# Mutating a minibinder against an mRNA interferase

The target is an mRNA interferase from an Actinomycetota bacterium.

Target sequence: MIYRRQVWLVSLDEETIGREQSGTRPALVLSNNDFNSRSNSGLVVIIPITTSIRPMASHVPVKQPEGGLMYDSSIMCEQVKSISTERLIRPFGTVSEATIGKVEEIISVLLELPF

Starting binder sequence: DRTKFLKELLKAAIETVKYLKKLIKKEEKKNGKGSKKYKYYKEQAYRYAQLVEIIERQLARANQ

The predicted pose of the binder on its target:
């Protein structure tokens, strides 16, 4: 089952343009549980995770072992995307409520959502 | 507190622009303005400069 706040290993090996993240990497599930379990499209909204730590405003740090991550990492909120659930390989773990809260706040700013 | 969050994010966005400007200068010196990395960093610097403006608008609304 695919749940919000889970970290999954995902395949992002489609052709990309620019600096989009590609290859096999961890990703945070952001879509809600009802969407993930009842979607007829077989889609999930995720945010890729990187071990390349940079001082980017839209990145949320995650210290290992949170979310089942083996290395200190960053959640790259600006790279939020919809992918096929078939791209989800295996679960690693779940991030804390505090971590998903920071992600939600940044996403709300990026998308200009109301408070 | 949403205002505190926005102020901290504003500071981080300004620092992101400064960081990207340093990368732009380094890449220009090394590989010139035709480099794919140069163009990418320029685009990112523009994107984060726009984020600064977005946050400033949201801060202005929070003070109404």
């Amino acid at each position: 089952m695919i749940y919000r706040r889970q970290v999954w290993l995902v395949s992002l090996d489609e052709e990309t343009i620019g600096r989009e993240q590609s290859g096999t990497r961890p990703a945070l599930v952001l879509s809600n549980n009802d969407f993930n379990s009842r979607s007829n499209s077989g889609l999930v909204v995720i945010i890729p995770i990187t071990t390349s730590i940079r001082p980017m405003a839209s990145h949320v740090p995650v210290k290992q072992p949170e979310g089942g991550l083996m290395y200190d990492s960053s959640i790259m909120c600006e790279q939020v995307k919809s992918i096929s659930t078939e791209r989800l390989i295996r679960p690693f773990g779940t991030v804390s409520e505090a971590t998903i809260g920071k992600v939600e706040e940044i996403i709300s700013v990026l998308l200009e959502l109301p408070f | 507190d949403r205002t505190k969050f926005l102020k901290e994010l504003l500071k981080a966005a300004i620092e992101t622009v400064k960081y990207l400007k340093k990368l732009i200068k380094k890449e220009e010196k090394k590989n010139g303005k035709g480099s794919k990395k140069y163009k990418y960093y320029k685009e990112q610097a523009y994107r984060y400069a726009q984020l600064v403006e977005i946050i400033e608008r949201q801060l202005a609304r929070a003070n109404q």

All structures and binding outcomes here are computed, and none has been tested by experiment.

## Step 1: F5S/L9F/T16V

Q: With the starting design as the template, what does F5S/L9F/T16V do in the binder's first helix?

A: The variant is predicted to bind more weakly. In the template, Phe5 rests on target Glu105 and Ile106, Leu9 meets target Ala57 and Val109, and Thr16 hydrogen-bonds to the target backbone at Pro55 and Ala57. Serine gives up a large nonpolar surface and valine lacks threonine's hydroxyl. Either loss could matter, but the variant has no reliable modelled position, and the mutations cannot be judged separately.

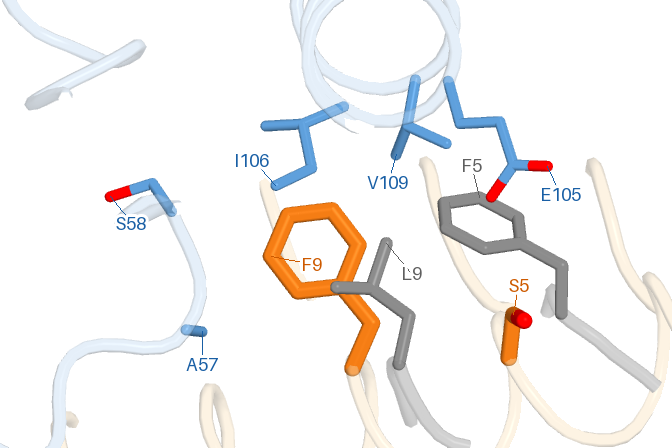
L9F and F5S near target Ala57, Glu105, Ile106 and Val109, with old side chains gray, new ones orange and target residues blue. Dashes in these pictures mark polar contacts in a single prediction; the text follows the consensus of the predictions, so the two can differ.

## Step 2: F5Y/Y19L/R57H

Q: How does F5Y/Y19L/R57H, which spans both helices, fare?

A: It ranks worse, so the template stays. Binder Phe5 gains a hydroxyl near target Ile106, and binder Tyr19 loses the ring that lies against target Pro55 and Met56. On the second helix, Arg57, which forms a salt bridge with target Glu112, becomes a shorter, mostly neutral histidine. The new contacts are uncertain, and any of these changes could be responsible.

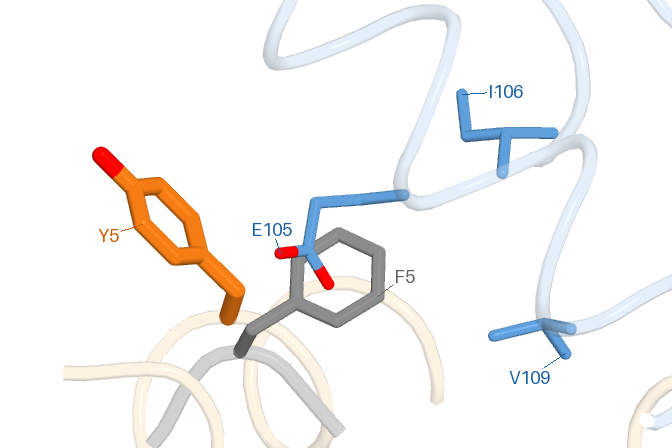
F5Y beside target Glu105, Ile106 and Val109.

## Step 3: R2K/L6M/A12Y

Q: What follows from R2K/L6M/A12Y in the first helix?

A: Predicted affinity decreases. The template's Arg2 hydrogen-bonds to target Ser108 and leans on Phe115, while its Leu6 grazes target Val109 and its Ala12 sits against target Ala57. Tyrosine may be too large for the alanine's place, and lysine may not reproduce arginine's hydrogen bond. Without a dependable model of the complex, both ideas remain guesses.

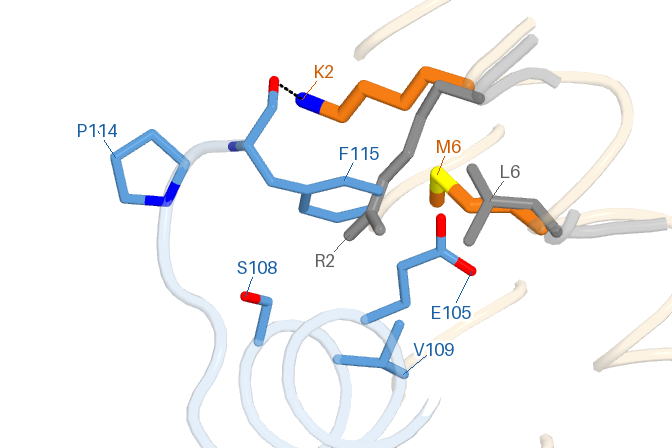
R2K and L6M near target Ser108, Val109 and Phe115.

## Step 4: A12N/Q58G

Q: What is the effect of A12N/Q58G?

A: This variant is expected to be a weaker binder, and its placement on the target is unclear. Asparagine brings a polar amide where binder Ala12 offers target Ala57 a methyl group. Binder Gln58 only brushes target Ser108, Val109, Glu112 and Phe115, but a flexible glycine there could loosen the second helix.

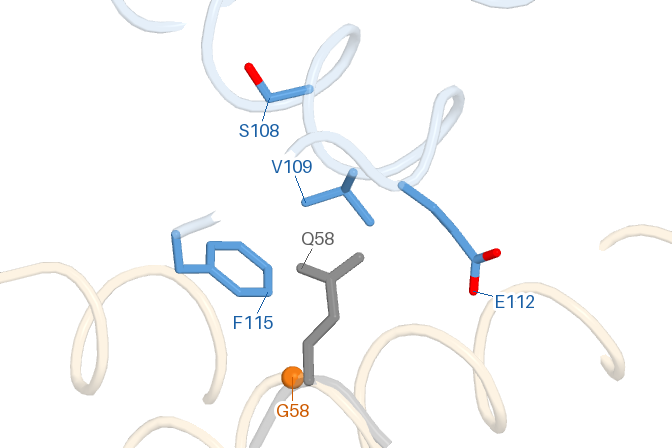
Q58G near target Ser108, Val109, Glu112 and Phe115.

## Step 5: R2N/R57Y

Q: What happens when R2N/R57Y replaces an arginine in each helix?

A: The design ranks worse. Asparagine may be too short to reach target Ser108 and Phe115 as binder Arg2 does, and tyrosine cannot replace binder Arg57's salt bridge to target Glu112. Lost positive charge near this acidic residue is a plausible cause, although no trustworthy arrangement emerges to confirm it.

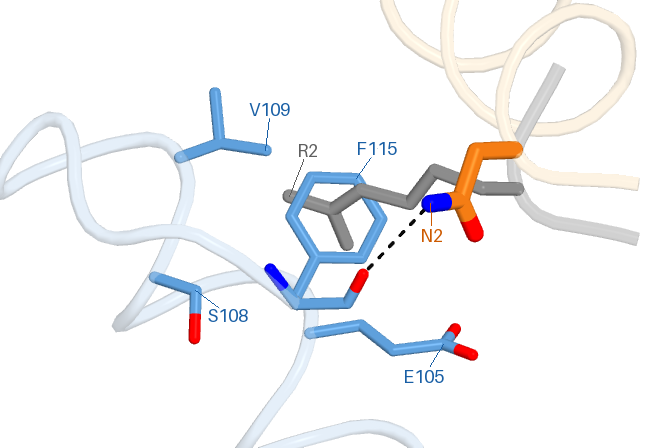
R2N near target Glu105, Ser108, Val109 and Phe115.

## Step 6: A13P/K37Q

Q: How does the binder respond to A13P/K37Q?

A: It is predicted to bind more weakly, with no settled position on the target. Both original residues make only marginal contact, binder Ala13 with target Ala57 and binder Lys37 with target Arg19. Proline lacks the backbone hydrogen-bond donor that a helix needs, so it may distort the middle of the first helix, though its effect is not isolated.

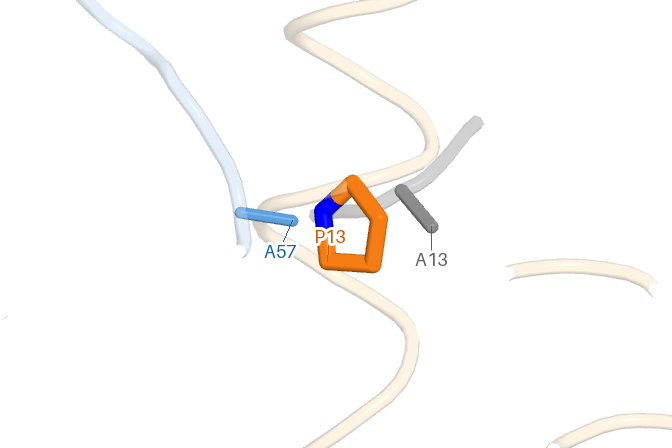
A13P near target Ala57, with the variant laid onto the template's pose.

## Step 7: L9V/Y19L

Q: What do the smaller side chains of L9V/Y19L do?

A: They decrease predicted affinity. Binder Leu9 spans target Ala57 and Val109, and binder Tyr19 covers Pro55 and Met56 in a target loop. Both replacements are nonpolar but could leave gaps, and valine suits a helix less well than leucine. The variant's own contacts cannot be read reliably.

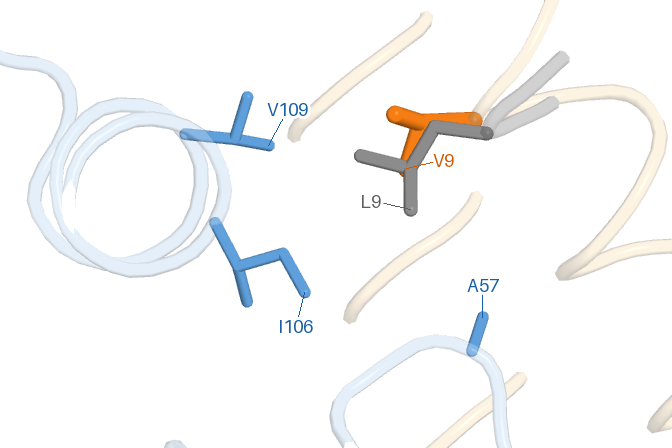
L9V near target Ala57, Ile106 and Val109.

## Step 8: R57H

Q: What does R57H do by itself?

A: It ranks worse, and the binder can no longer be placed with confidence. Binder Arg57 reaches target Glu112 with a long, positively charged side chain, whereas histidine is shorter and usually uncharged. A lost salt bridge is the likely explanation, and it also fits steps 2 and 5.

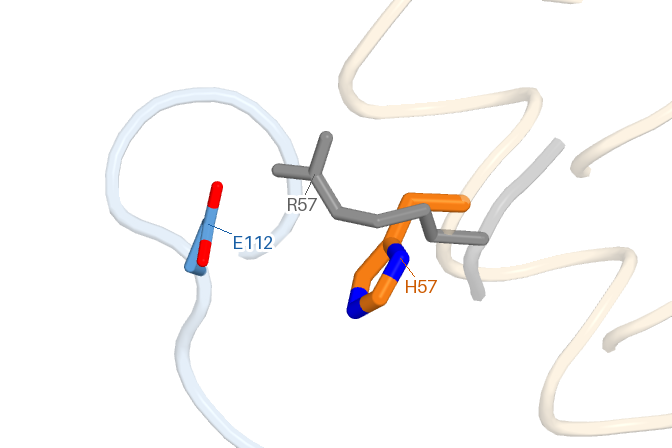
R57H beside target Glu112.

## Step 9: Y40N/L51Y

Q: How does Y40N/L51Y in the second helix compare with the template?

A: It is expected to be a weaker binder. Binder Tyr40 lies against target Arg19, and binder Leu51 against target Leu110. Asparagine removes a broad ring at one site, while tyrosine adds bulk and a hydroxyl to a nonpolar contact at the other. The modelled complex is too uncertain to say which matters.

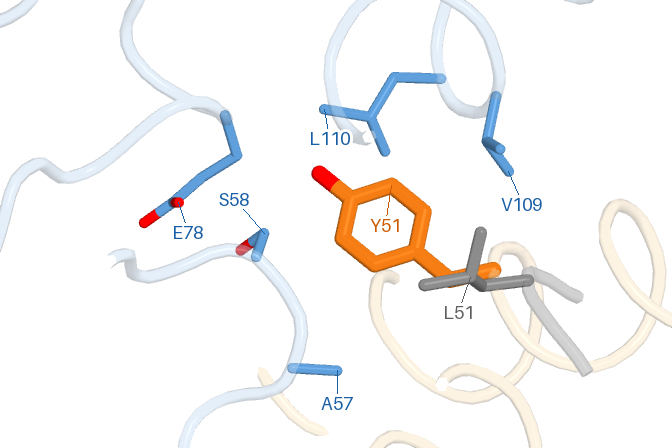
L51Y among target Ser58, Glu78, Val109 and Leu110.

## Step 10: R2M/L9R

Q: What comes of shifting a positive charge along the first helix with R2M/L9R?

A: Predicted affinity decreases, and no clear binding geometry emerges. Methionine cannot donate the hydrogen bond that binder Arg2 gives target Ser108. Arginine in place of binder Leu9 would bring a charge between the nonpolar target residues Ala57 and Val109, where shedding its water is probably costly.

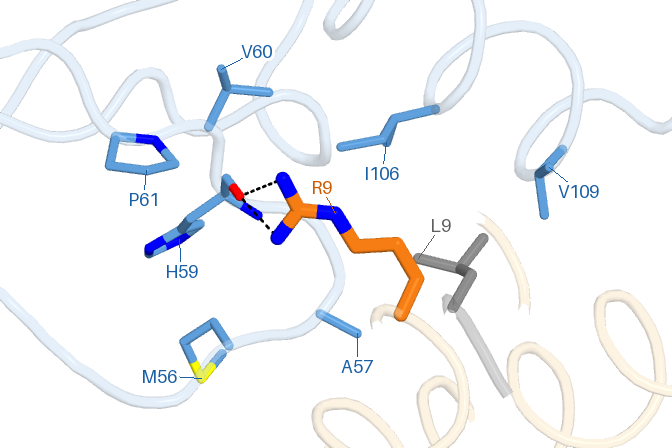
L9R near target Ala57, His59, Ile106 and Val109.

## Step 11: A13V

Q: What does the single mutation A13V do?

A: The variant ranks worse, leaving the starting design as the template. Binder Ala13 hardly meets target Ala57, and the valine's contacts are unresolved, so the interface explains little. Since the proline variant also loses, this position may prefer a small residue that favors a helix.

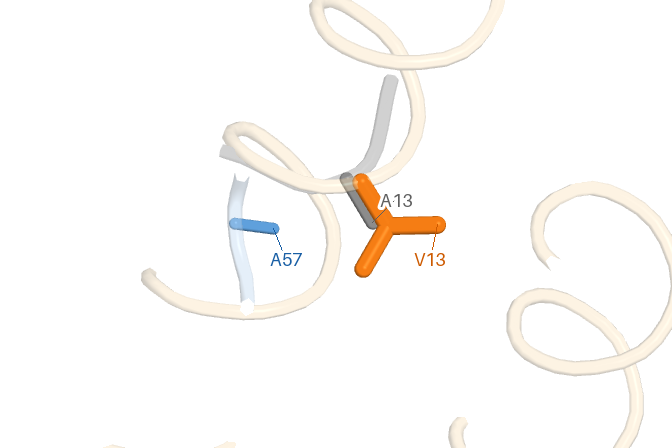
A13V beside target Ala57.

## Step 12: Q44E

Q: What happens when Q44E turns an amide on the second helix into an acid?

A: Predicted affinity increases greatly, and this variant becomes the template. Binder Gln44 has no consistent target contact, whereas Glu44 forms a salt bridge with target Arg54. The side chains are nearly the same size, so the gain probably comes from charge pairing, which may anchor the second helix beside the target loop that the first helix already touches.

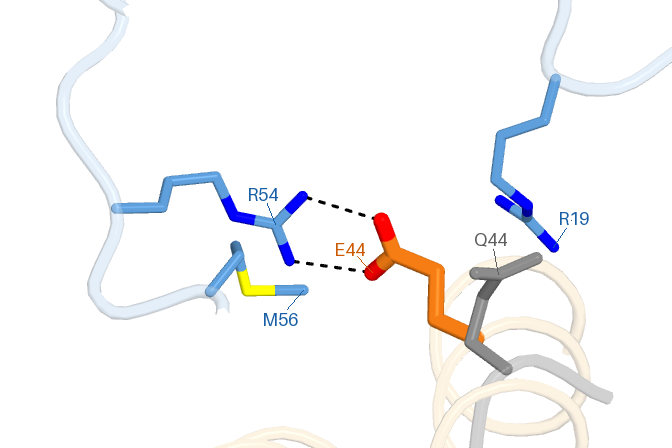
Q44E near target Arg19, Arg54 and Met56.

## Step 13: L9F/R47F

Q: With Glu44 in the template, what does L9F/R47F do?

A: The design is predicted to bind more tightly, and both mutations are carried forward. Binder Phe9 keeps leucine's contacts with target Ala57 and Val109 and also reaches Ile106, suggesting that it fills this nonpolar patch more fully. Binder Phe47 settles against target Glu78, where Arg47 has no lasting contact. Either mutation could supply the gain. L9F also appears in step 1, where its companions or the different template may account for the loss.

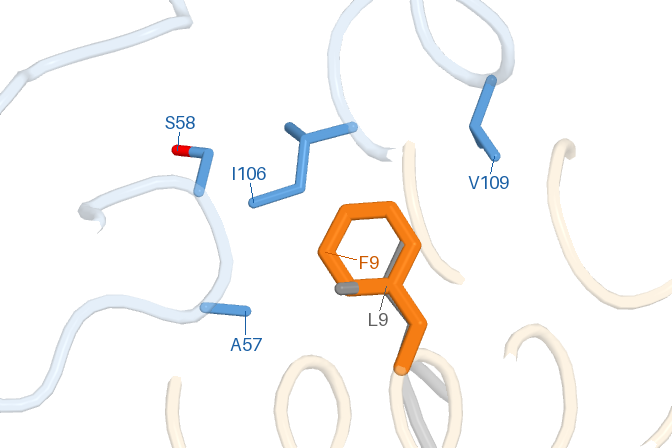
L9F among target Ala57, Ser58, Ile106 and Val109.

## Step 14: T16I

Q: How does T16I affect the new template?

A: The variant is expected to be a far weaker binder and is dropped. Binder Thr16 hydrogen-bonds to the backbone of target Pro55 and Ala57 while resting on Met56. Isoleucine is bulkier and has no hydroxyl. The variant has no reliable placement, but it probably leaves those backbone groups unpartnered and may crowd the loop.

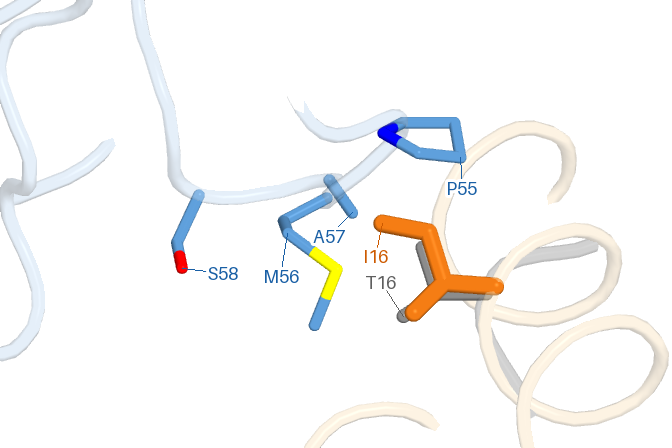
T16I near target Pro55, Met56, Ala57 and Ser58, with the variant laid onto the template's pose.

## Step 15: F9Y/T16I/L51F

Q: What about the combination F9Y/T16I/L51F?

A: It ranks far worse, and its contacts are uncertain. Binder Tyr9 would add a hydroxyl among target Ala57, Ile106 and Val109, and binder Phe51 enlarges a leucine that only skims target Val109 and Leu110 in this template. Because T16I alone causes a large drop, the result shows only that the other mutations fail to rescue it.

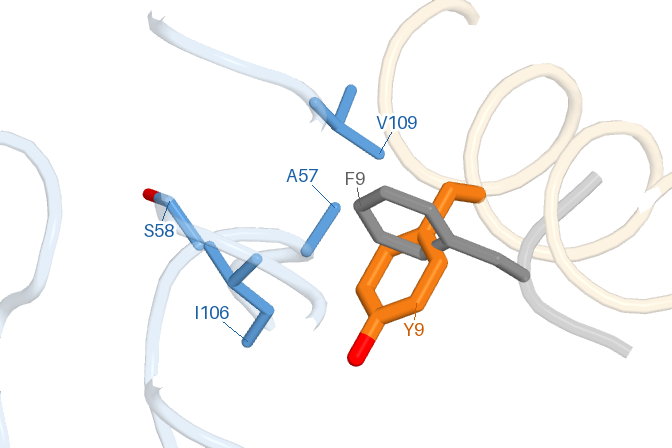
F9Y among target Ala57, Ser58, Ile106 and Val109.

## Step 16: R2V/K39H/I54S

Q: What is the result of R2V/K39H/I54S?

A: Predicted affinity increases, and the variant becomes the template. Binder Ile54 makes only glancing contact with target Val109 and Glu112, whereas Ser54 hydrogen-bonds to Glu112. Binder Val2 rests on target Phe115 as Arg2 does, and neither lysine nor histidine at position 39 steadily meets the target. Elsewhere, binder Leu6 and Ile55 now press against target Val109, and binder Phe9 reaches target Ser58. The small serine may allow a closer fit, but no mutation is isolated here.

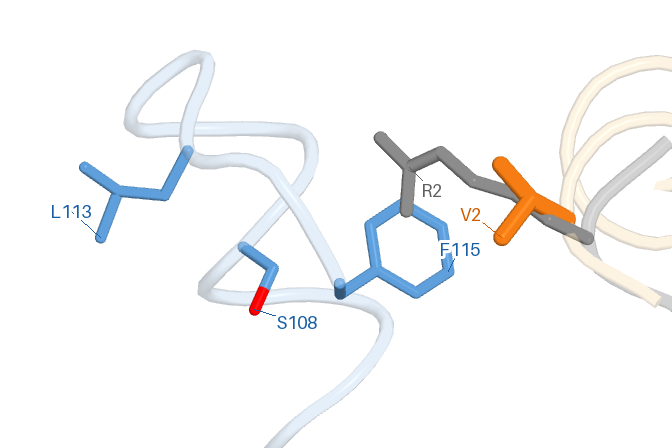
R2V near target Ser108, Leu113 and Phe115.

## The resulting design: R2V/L9F/K39H/Q44E/R47F/I54S

The best design combines steps 12, 13 and 16. It ranks far better than the start, and its interface is modelled with confidence.

Final binder sequence: DVTKFLKEFLKAAIETVKYLKKLIKKEEKKNGKGSKKYHYYKEEAYFYAQLVESIERQLARANQ

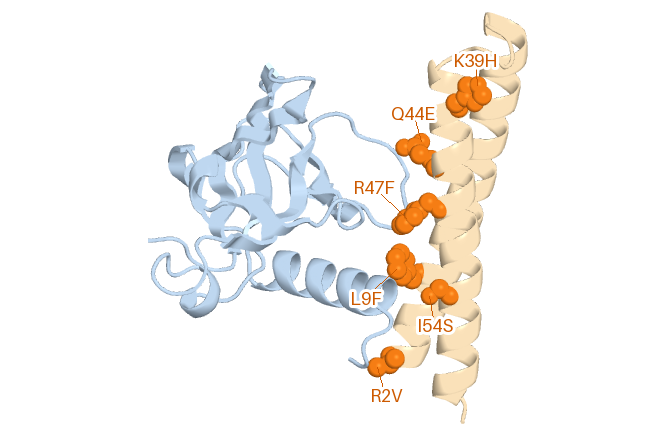
The whole final complex, with the target pale blue, the binder pale orange and side chains that differ from the start as orange spheres.

## What this target wants from a binder

The predictions favor nonpolar side chains over target Ile106, Val109, Leu110 and Phe115. The binder covers this surface with aromatic Phe5 and Phe9 and aliphatic Val2, Leu6, Leu51 and Ile55.

At the target loop from Arg54 to Ser58, they favor an acid at binder position 44 to pair with target Arg54, and threonine at position 16 to hydrogen-bond to the backbone. Single mutations with large predicted effects support both. Binder Ala12, Tyr19, Leu20 and Tyr48 surround this loop, with Tyr48 hydrogen-bonding to target Ser58, while binder Phe47 meets target Glu78.

Around target Glu112, they favor positive charges and hydrogen-bond donors, supplied by binder Arg57, Arg61 and Ser54. Of these, only Arg57 is tested alone. Nearby, binder Gln58 hydrogen-bonds to the backbone of target Val109.

The clearest mutations to avoid are T16I, R57H and A13V. With less certainty, because the evidence comes from combinations, the predictions also disfavor proline or glycine within the helices, larger residues at binder position 12, a charged or smaller residue at position 9, and loss of the ring at position 5 or 19.